Engineer: The target is a thioredoxin-like fold domain-containing protein from Hyphomicrobiales, its site is mostly helical, and the binder is a nanobody.

Target: MPLLLSLPAFAAELVMYTRNGCPFCLRFEREVAPVYAKTREGKAAPLRRIDLPAGGVRGEGLREPVIATPTFVLVEEGEEVGRITGYLNDDMFWGLLGRLVAVIETPDQVQRSGTQTQ

Starting binder: QVQLVESGGGLVRTGGSLRLSCAASGSTSGIILWKWYRQAPGLQREWIATISKEGEVAYASSVEGRFTGSRENEETVYLYLNNLEPEDTAVYYCEVFSKADEEYYWGQGTQVTVSS

Co-folded model of the target and the binder:
Amino acid sequence: MPLLLSLPAFAAELVMYTRNGCPFCLRFEREVAPVYAKTREGKAAPLRRIDLPAGGVRGEGLREPVIATPTFVLVEEGEEVGRITGYLNDDMFWGLLGRLVAVIETPDQVQRSGTQTQ
Amino acid sequence: QVQLVESGGGLVRTGGSLRLSCAASGSTSGIILWKWYRQAPGLQREWIATISKEGEVAYASSVEGRFTGSRENEETVYLYLNNLEPEDTAVYYCEVFSKADEEYYWGQGTQVTVSS
């Protein structure tokens, strides 16, 4: 019987709320998404896409509702650490992402378990 | 292909300051995610700062408030080290991600030694 993926369940994720036909969502998919998983930021916070329903999303784990696309929410252990609302261009995205991931990144990884935000 | 050269390291006393630079050459147009790391003997490499193409900087908590990263131009970034302590003694490395090559590049590093 083949083993299914057994990666740690507690890794951070970057959740992208998106919609079909969203122009800035398409721009992100063209400019950032092709290399995202190869960067250290992308490995620390793998990208997961969610279609944003009409009326938005709210609930536990989110600091505020998500009502626009694209919105990128950094999630660690089910809780929002921070977010990027909108997408202008890849340079701004990488800068903003770097600041978000730095909140959860630990340079001294061997000494921290059950990762906490700064 | 990208080549990186760090410079500006040296010997300074506690409380001193240095400016490190990282100069890139080669196929530099695709460079994103300029990073500074350091490594003291016997320890794992420590992330220090990330500098975006637009000059935004994120810092490790261990150096925030004392170190300042900046972008000089498309091929050069700096790391200003202020209020240096003996614990800052390390080889400091610059790293970039090339979007065009989809690869990381590292320099040889520059030694910073902080004496009492």

Analyst: All structures and binding outcomes here are computed, not measured. Numbering runs sequentially along each chain, without an antibody scheme, and every mutation is made in the baseline, the best binder so far.

Engineer: After mutating phenylalanine 97 to leucine, does binding go down?

Analyst: Yes, predicted binding goes down. In CDR3, Phe97 rests against target Lys38 and Thr39. Leucine may cover them less well, but the variant has no reliable placement to confirm that.

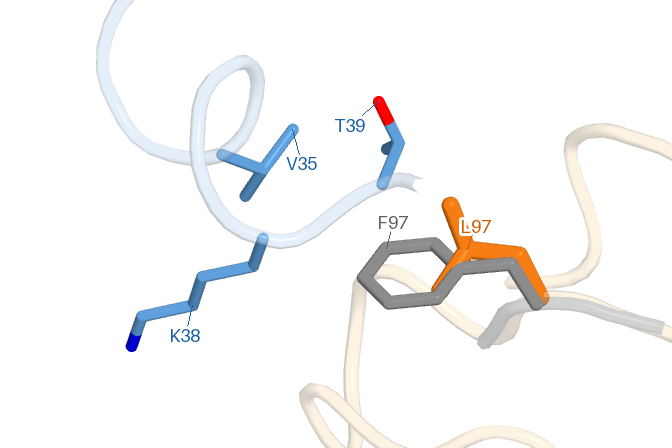
Phenylalanine 97 to leucine, with the old side chain gray, the new orange, and target Lys38 and Thr39 blue. Each close-up shows one of several predicted models, with close polar atoms joined by dashes; the text goes by what most predictions agree on, which may be fewer bonds.

Engineer: Is leucine 33 to tyrosine, with lysine 35 to asparagine and tyrosine 104 to glutamate, a gain or a loss?

Analyst: A predicted loss. In CDR1, Leu33 touches target Thr39, Glu41 and Trp94, while Lys35 pairs with Glu41. Asparagine cannot keep that salt bridge, though the new contacts are uncertain and any of the three could be responsible.

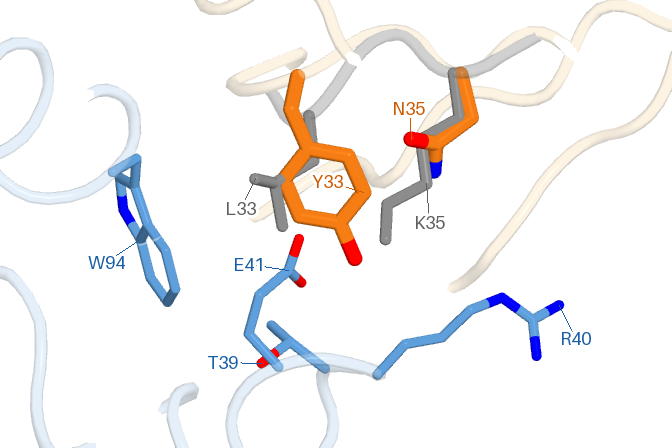
Leucine 33 to tyrosine and lysine 35 to asparagine, near target Glu41 and Trp94.

Engineer: Would tyrosine 104 to aspartate hurt?

Analyst: Yes, it's predicted to hurt. This CDR3 tyrosine lies against target Thr39 and Arg40, hydrogen-bonding to the latter's backbone. Aspartate is probably too short to substitute, although its position is unresolved.

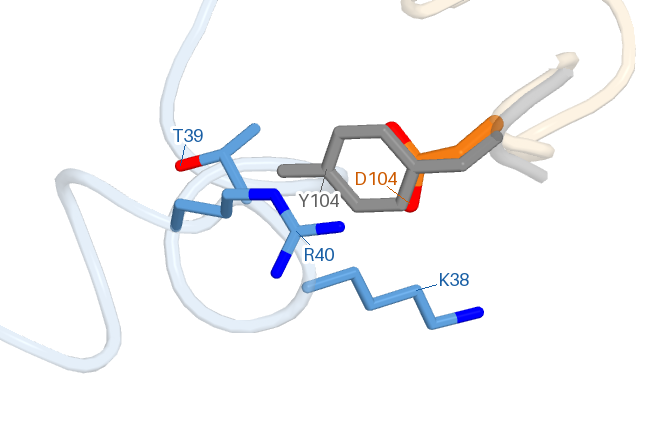
Tyrosine 104 to aspartate, near target Thr39 and Arg40.

Engineer: Does binding drop with lysine 53 to phenylalanine, lysine 99 to valine and glutamate 102 to alanine?

Analyst: Yes, computed binding drops. Lys53 touches target Asp91, while Lys99 and Glu102 form salt bridges with target Asp90 and Lys38. Removing those charges may matter, but no dependable pose emerges.

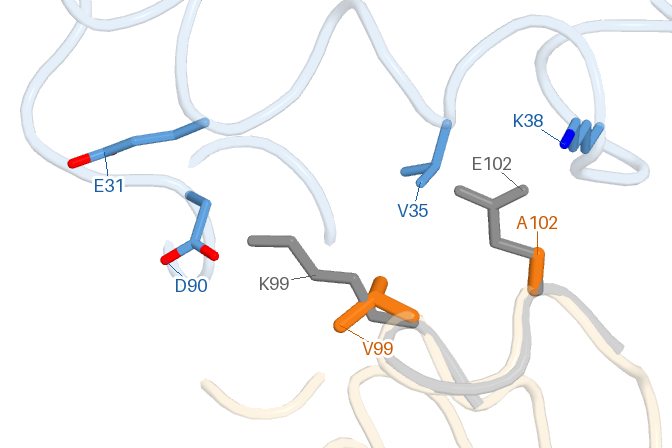
Lysine 99 to valine and glutamate 102 to alanine, near target Lys38 and Asp90.

Engineer: Is lysine 53 to arginine a gain or a loss?

Analyst: A predicted gain, making it the baseline. In CDR2, lysine only touches target Asp91, whereas arginine adds a salt bridge, plausibly because its broad charged group reaches the carboxylate more easily.

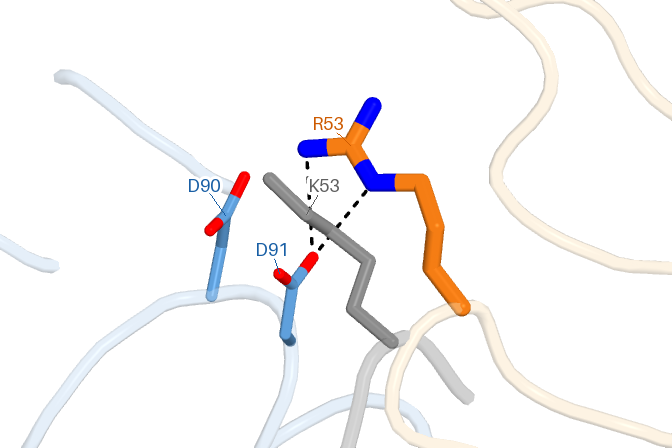
Lysine 53 to arginine, near target Asp90 and Asp91.

Engineer: Would arginine 53 to phenylalanine, valine 57 to threonine and phenylalanine 97 to leucine hurt?

Analyst: Yes, they're predicted to hurt badly. The trial gives up the bridge to target Asp91 and repeats the leucine that loses alone. The replacements cannot be placed reliably.

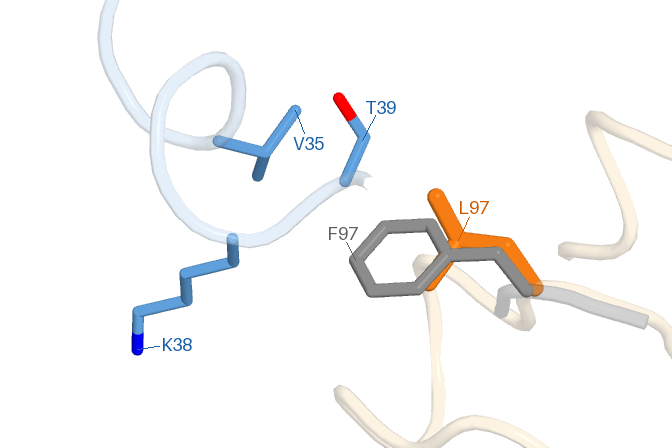
Phenylalanine 97 to leucine, near target Val35, Lys38 and Thr39.

Engineer: After glutamate 54 to glutamine, phenylalanine 97 to leucine and glutamate 103 to arginine, does binding fall?

Analyst: Yes, predicted binding falls sharply. Glu54 hydrogen-bonds to the backbone of target Met92, while Glu103 has no steady partner. Leu97 is again suspect, but without a settled pose, the size of the loss is unexplained.

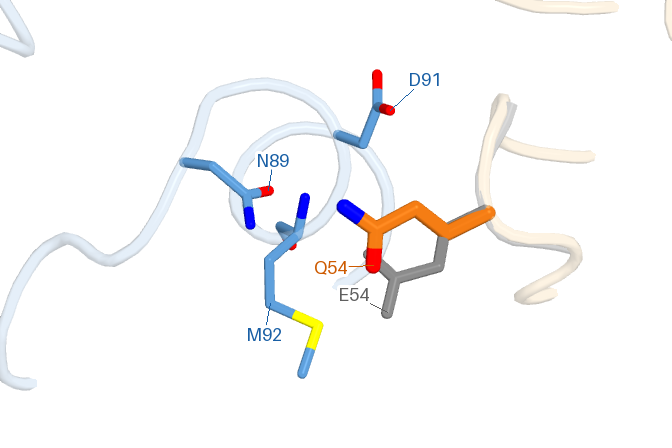
Glutamate 54 to glutamine, near target Asp91 and Met92.

Engineer: Gain or loss for glutamate 56 to glutamine, valine 57 to tyrosine and lysine 99 to phenylalanine?

Analyst: A large predicted loss. Glu56 touches target Gly95, and Val57 makes a backbone hydrogen bond to target Arg99. Lys99 bonds to target Asp90 and the Glu31 backbone, which a phenyl ring cannot do. The new arrangement is uncertain.

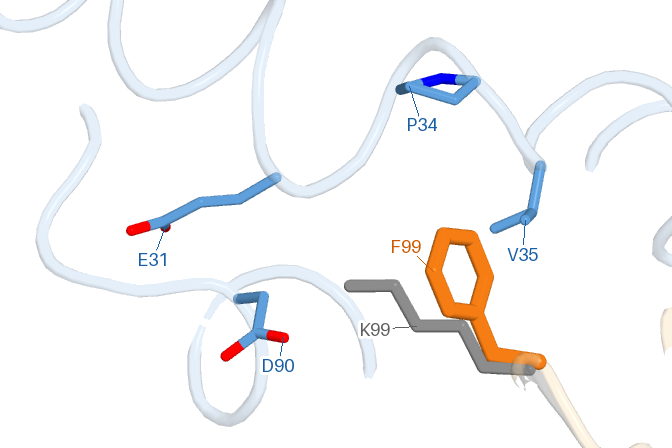
Lysine 99 to phenylalanine, near target Glu31, Val35 and Asp90.

Engineer: Would glycine 30 to serine, serine 52 to asparagine and glutamate 102 to alanine hurt?

Analyst: No, they're expected to help, and all three enter the baseline. Ser52 only grazes the target, whereas Asn52 hydrogen-bonds to its Asp91 backbone. Ala102 gives up the bridge to target Lys38, Arg53 gains one to target Asp90, and position 30 has no steady contact either way. The credit cannot be divided.

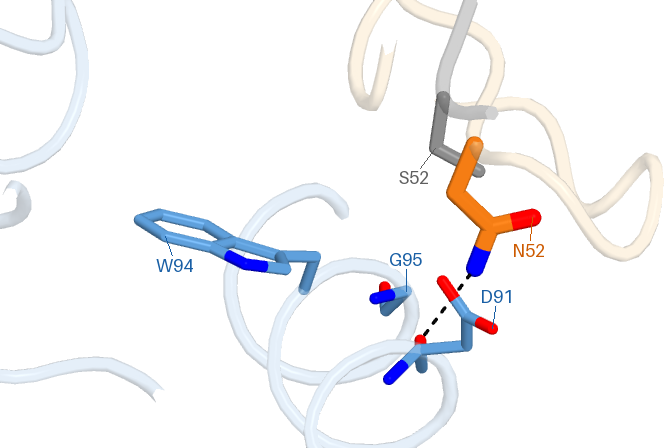
Serine 52 to asparagine, near target Asp91, Trp94 and Gly95.

Engineer: Does binding go down with glutamate 54 to glycine, alanine 58 to threonine and alanine 102 to glutamate?

Analyst: Yes, modelled binding goes far down. Ala58 fits against target Gly98 and Arg99, where branched threonine might crowd the helix. That remains a guess, with three mutations and no trustworthy pose.

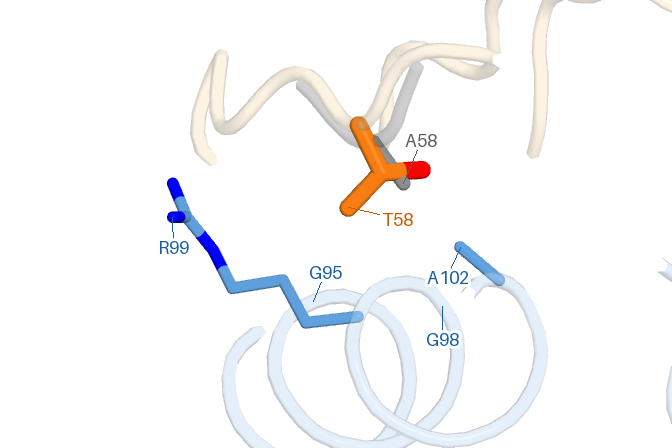
Alanine 58 to threonine, near target Gly98 and Arg99.

Engineer: Is asparagine 52 to serine, with glutamate 54 to glycine and phenylalanine 97 to tyrosine, a gain or a loss?

Analyst: A large computed loss. Asn52's bond to target Asp91 is at stake, and tyrosine adds a hydroxyl where Phe97 meets target Val35, Lys38 and Thr39. The resulting contacts are unclear.

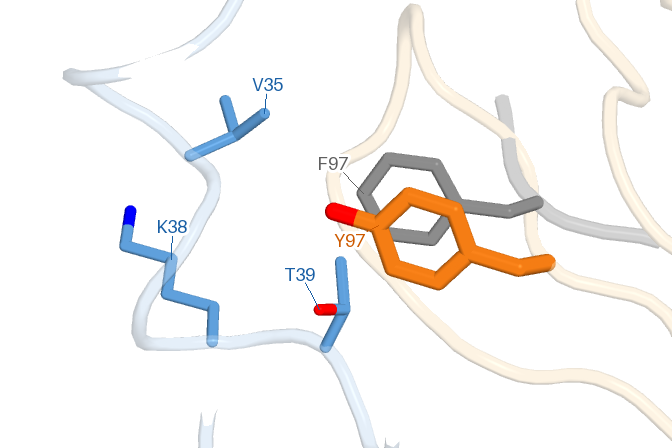
Phenylalanine 97 to tyrosine, near target Val35, Lys38 and Thr39.

Engineer: Would lysine 35 to arginine, threonine 50 to lysine and glutamate 54 to asparagine hurt?

Analyst: Yes, they're predicted to hurt. Where Lys35 pairs with target Glu41, both Arg35 and Lys50 now bridge to Glu41 and Glu105, and Asn54 removes a like-charge approach to target Asp91. However, the binder shifts and Arg35 sits near positive target Arg40, which may outweigh those additions.

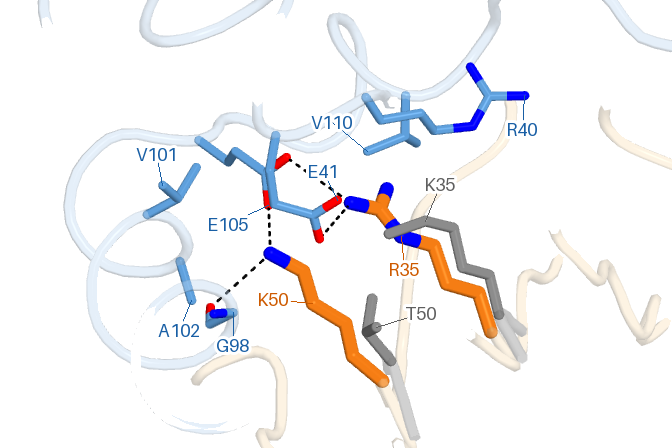
Lysine 35 to arginine and threonine 50 to lysine, near target Arg40, Glu41 and Glu105.

Engineer: After leucine 33 to phenylalanine and alanine 58 to threonine, does binding drop?

Analyst: Yes, predicted binding drops steeply. As the pose moves, Phe33 keeps target Trp94 and adds Thr39, while Thr58 keeps target Arg99 but loses Gly98. Extra bulk may disturb the fit, though these contacts hardly explain so large a loss.

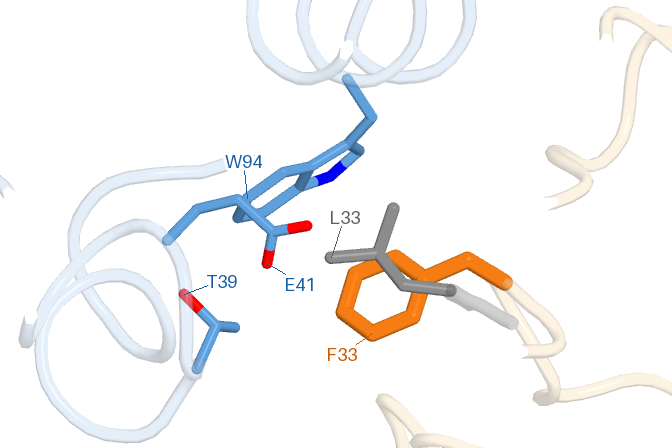
Leucine 33 to phenylalanine, near target Thr39 and Trp94.

Engineer: Gain or loss for just asparagine 52 to serine and glutamate 54 to glycine?

Analyst: A predicted gain, and the new baseline. The binder shifts and Ser52 loses the hydrogen bond, but Gly54 removes a negative charge beside target Asp91, possibly easing repulsion. The earlier trial with this pair differs only by Tyr97, which implicates tyrosine in that loss.

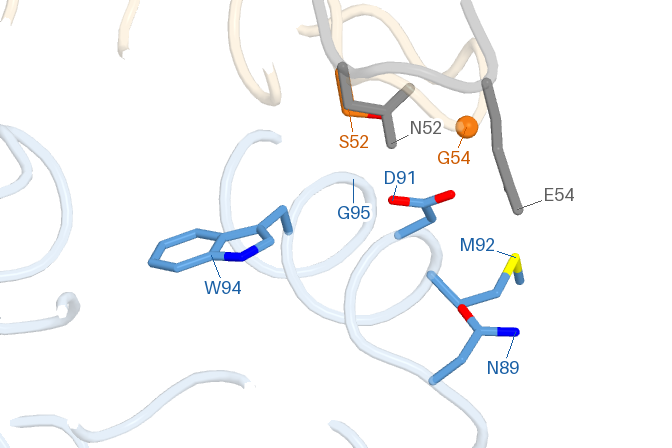
Asparagine 52 to serine and glutamate 54 to glycine, near target Asp91 and Trp94.

Engineer: Would leucine 33 to phenylalanine, alanine 58 to threonine and phenylalanine 97 to tyrosine hurt?

Analyst: Yes, they're expected to hurt greatly. They enlarge side chains already touching target Trp94, Arg99 and Lys38, respectively. Crowding is plausible, but there is no reliable structure to show it.

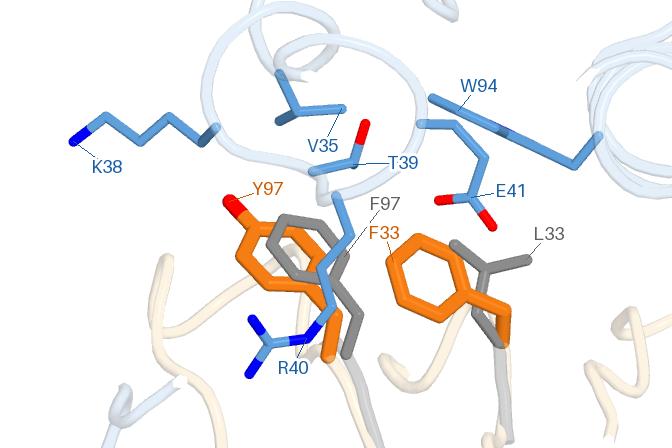
Phenylalanine 97 to tyrosine and leucine 33 to phenylalanine, near target Lys38, Thr39 and Trp94.

Engineer: Does binding go down after glutamate 56 to phenylalanine?

Analyst: No, predicted binding stays about level, so the baseline stands. In a shifted pose, this CDR2 position loses its salt bridge to target Arg99 but adds packing against Met92 and Leu96. Hydrophobic contact seems to offset the lost charge pair.

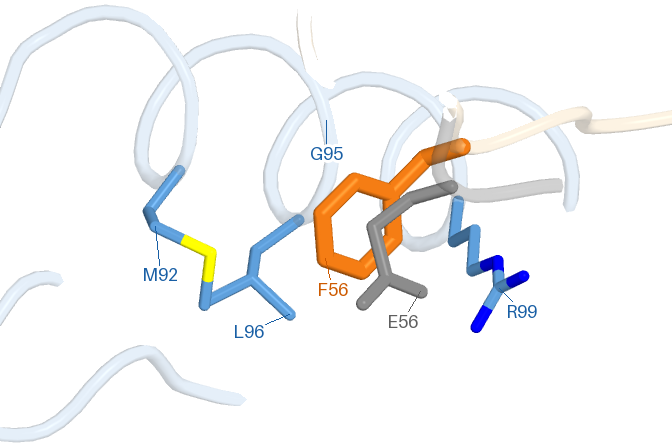
Glutamate 56 to phenylalanine, near target Met92, Leu96 and Arg99.

Engineer: Is arginine 53 to lysine a gain or a loss?

Analyst: A predicted loss. Arginine bridges to both target Asp90 and Asp91, while lysine merely touches Asp91. Positive charge alone seems insufficient here.

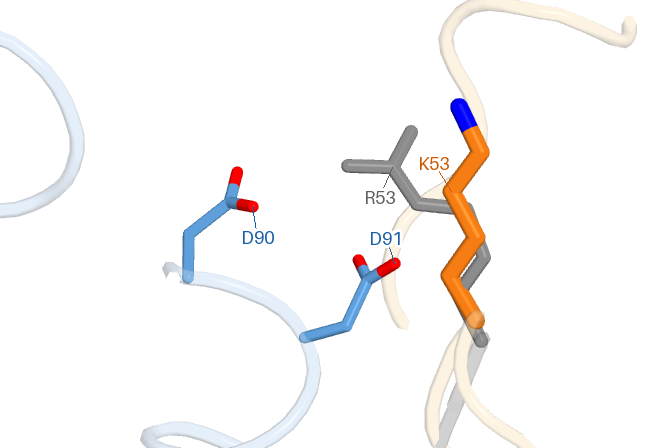
Arginine 53 to lysine, near target Asp90 and Asp91.

Engineer: Would glutamate 56 to phenylalanine, alanine 58 to threonine and alanine 102 to glutamate hurt?

Analyst: Yes, they're predicted to hurt badly. Glu102 regains its bridge to target Lys38 and Thr58 adds contact with target Gly98, but the binder moves and position 56 loses target Arg99 entirely. Every trial containing Thr58 loses heavily, though none tests it alone.

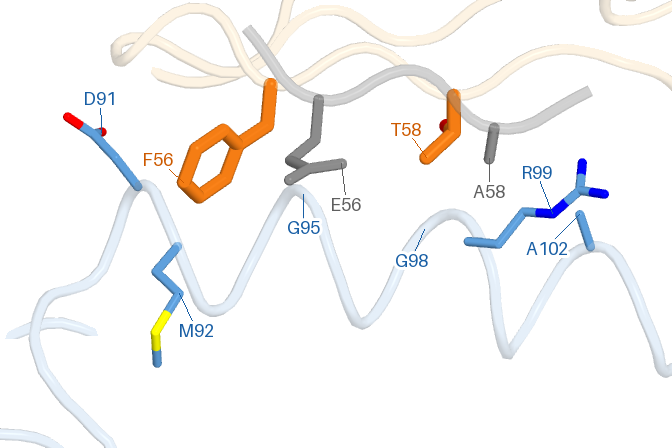
Glutamate 56 to phenylalanine and alanine 58 to threonine, near target Met92, Gly98 and Arg99.

Engineer: Which design is best overall?

Analyst: This one: QVQLVESGGGLVRTGGSLRLSCAASGSTSSIILWKWYRQAPGLQREWIATISRGGEVAYASSVEGRFTGSRENEETVYLYLNNLEPEDTAVYYCEVFSKADAEYYWGQGTQVTVSS

It carries glycine 30 to serine, lysine 53 to arginine, glutamate 54 to glycine and glutamate 102 to alanine. Its predicted binding is far better than the start's, with moderate confidence in the interface.

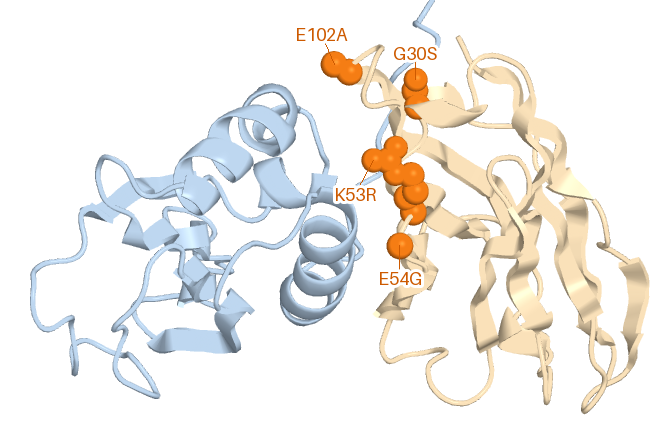
The final complex, with the target pale blue, the binder pale orange and side chains that differ from the start as orange spheres.

Engineer: What does this target want from a binder?

Analyst: The predictions favor arginine at 53 against target Asp90 and Asp91, phenylalanine at 97 against target Val35, Lys38 and Thr39, and tyrosine at 104 along target Thr39 and Arg40. Position 56 accepts glutamate or phenylalanine.

Less certainly, since the mutations come in groups, they favor lysines at 35 and 99 for target Glu41 and Asp90, leucine at 33 on target Trp94, and small residues at 54 and 58. They argue against lysine at 53, leucine or tyrosine at 97, aspartate at 104 and probably threonine at 58. Extra salt bridges alone do not ensure a better prediction.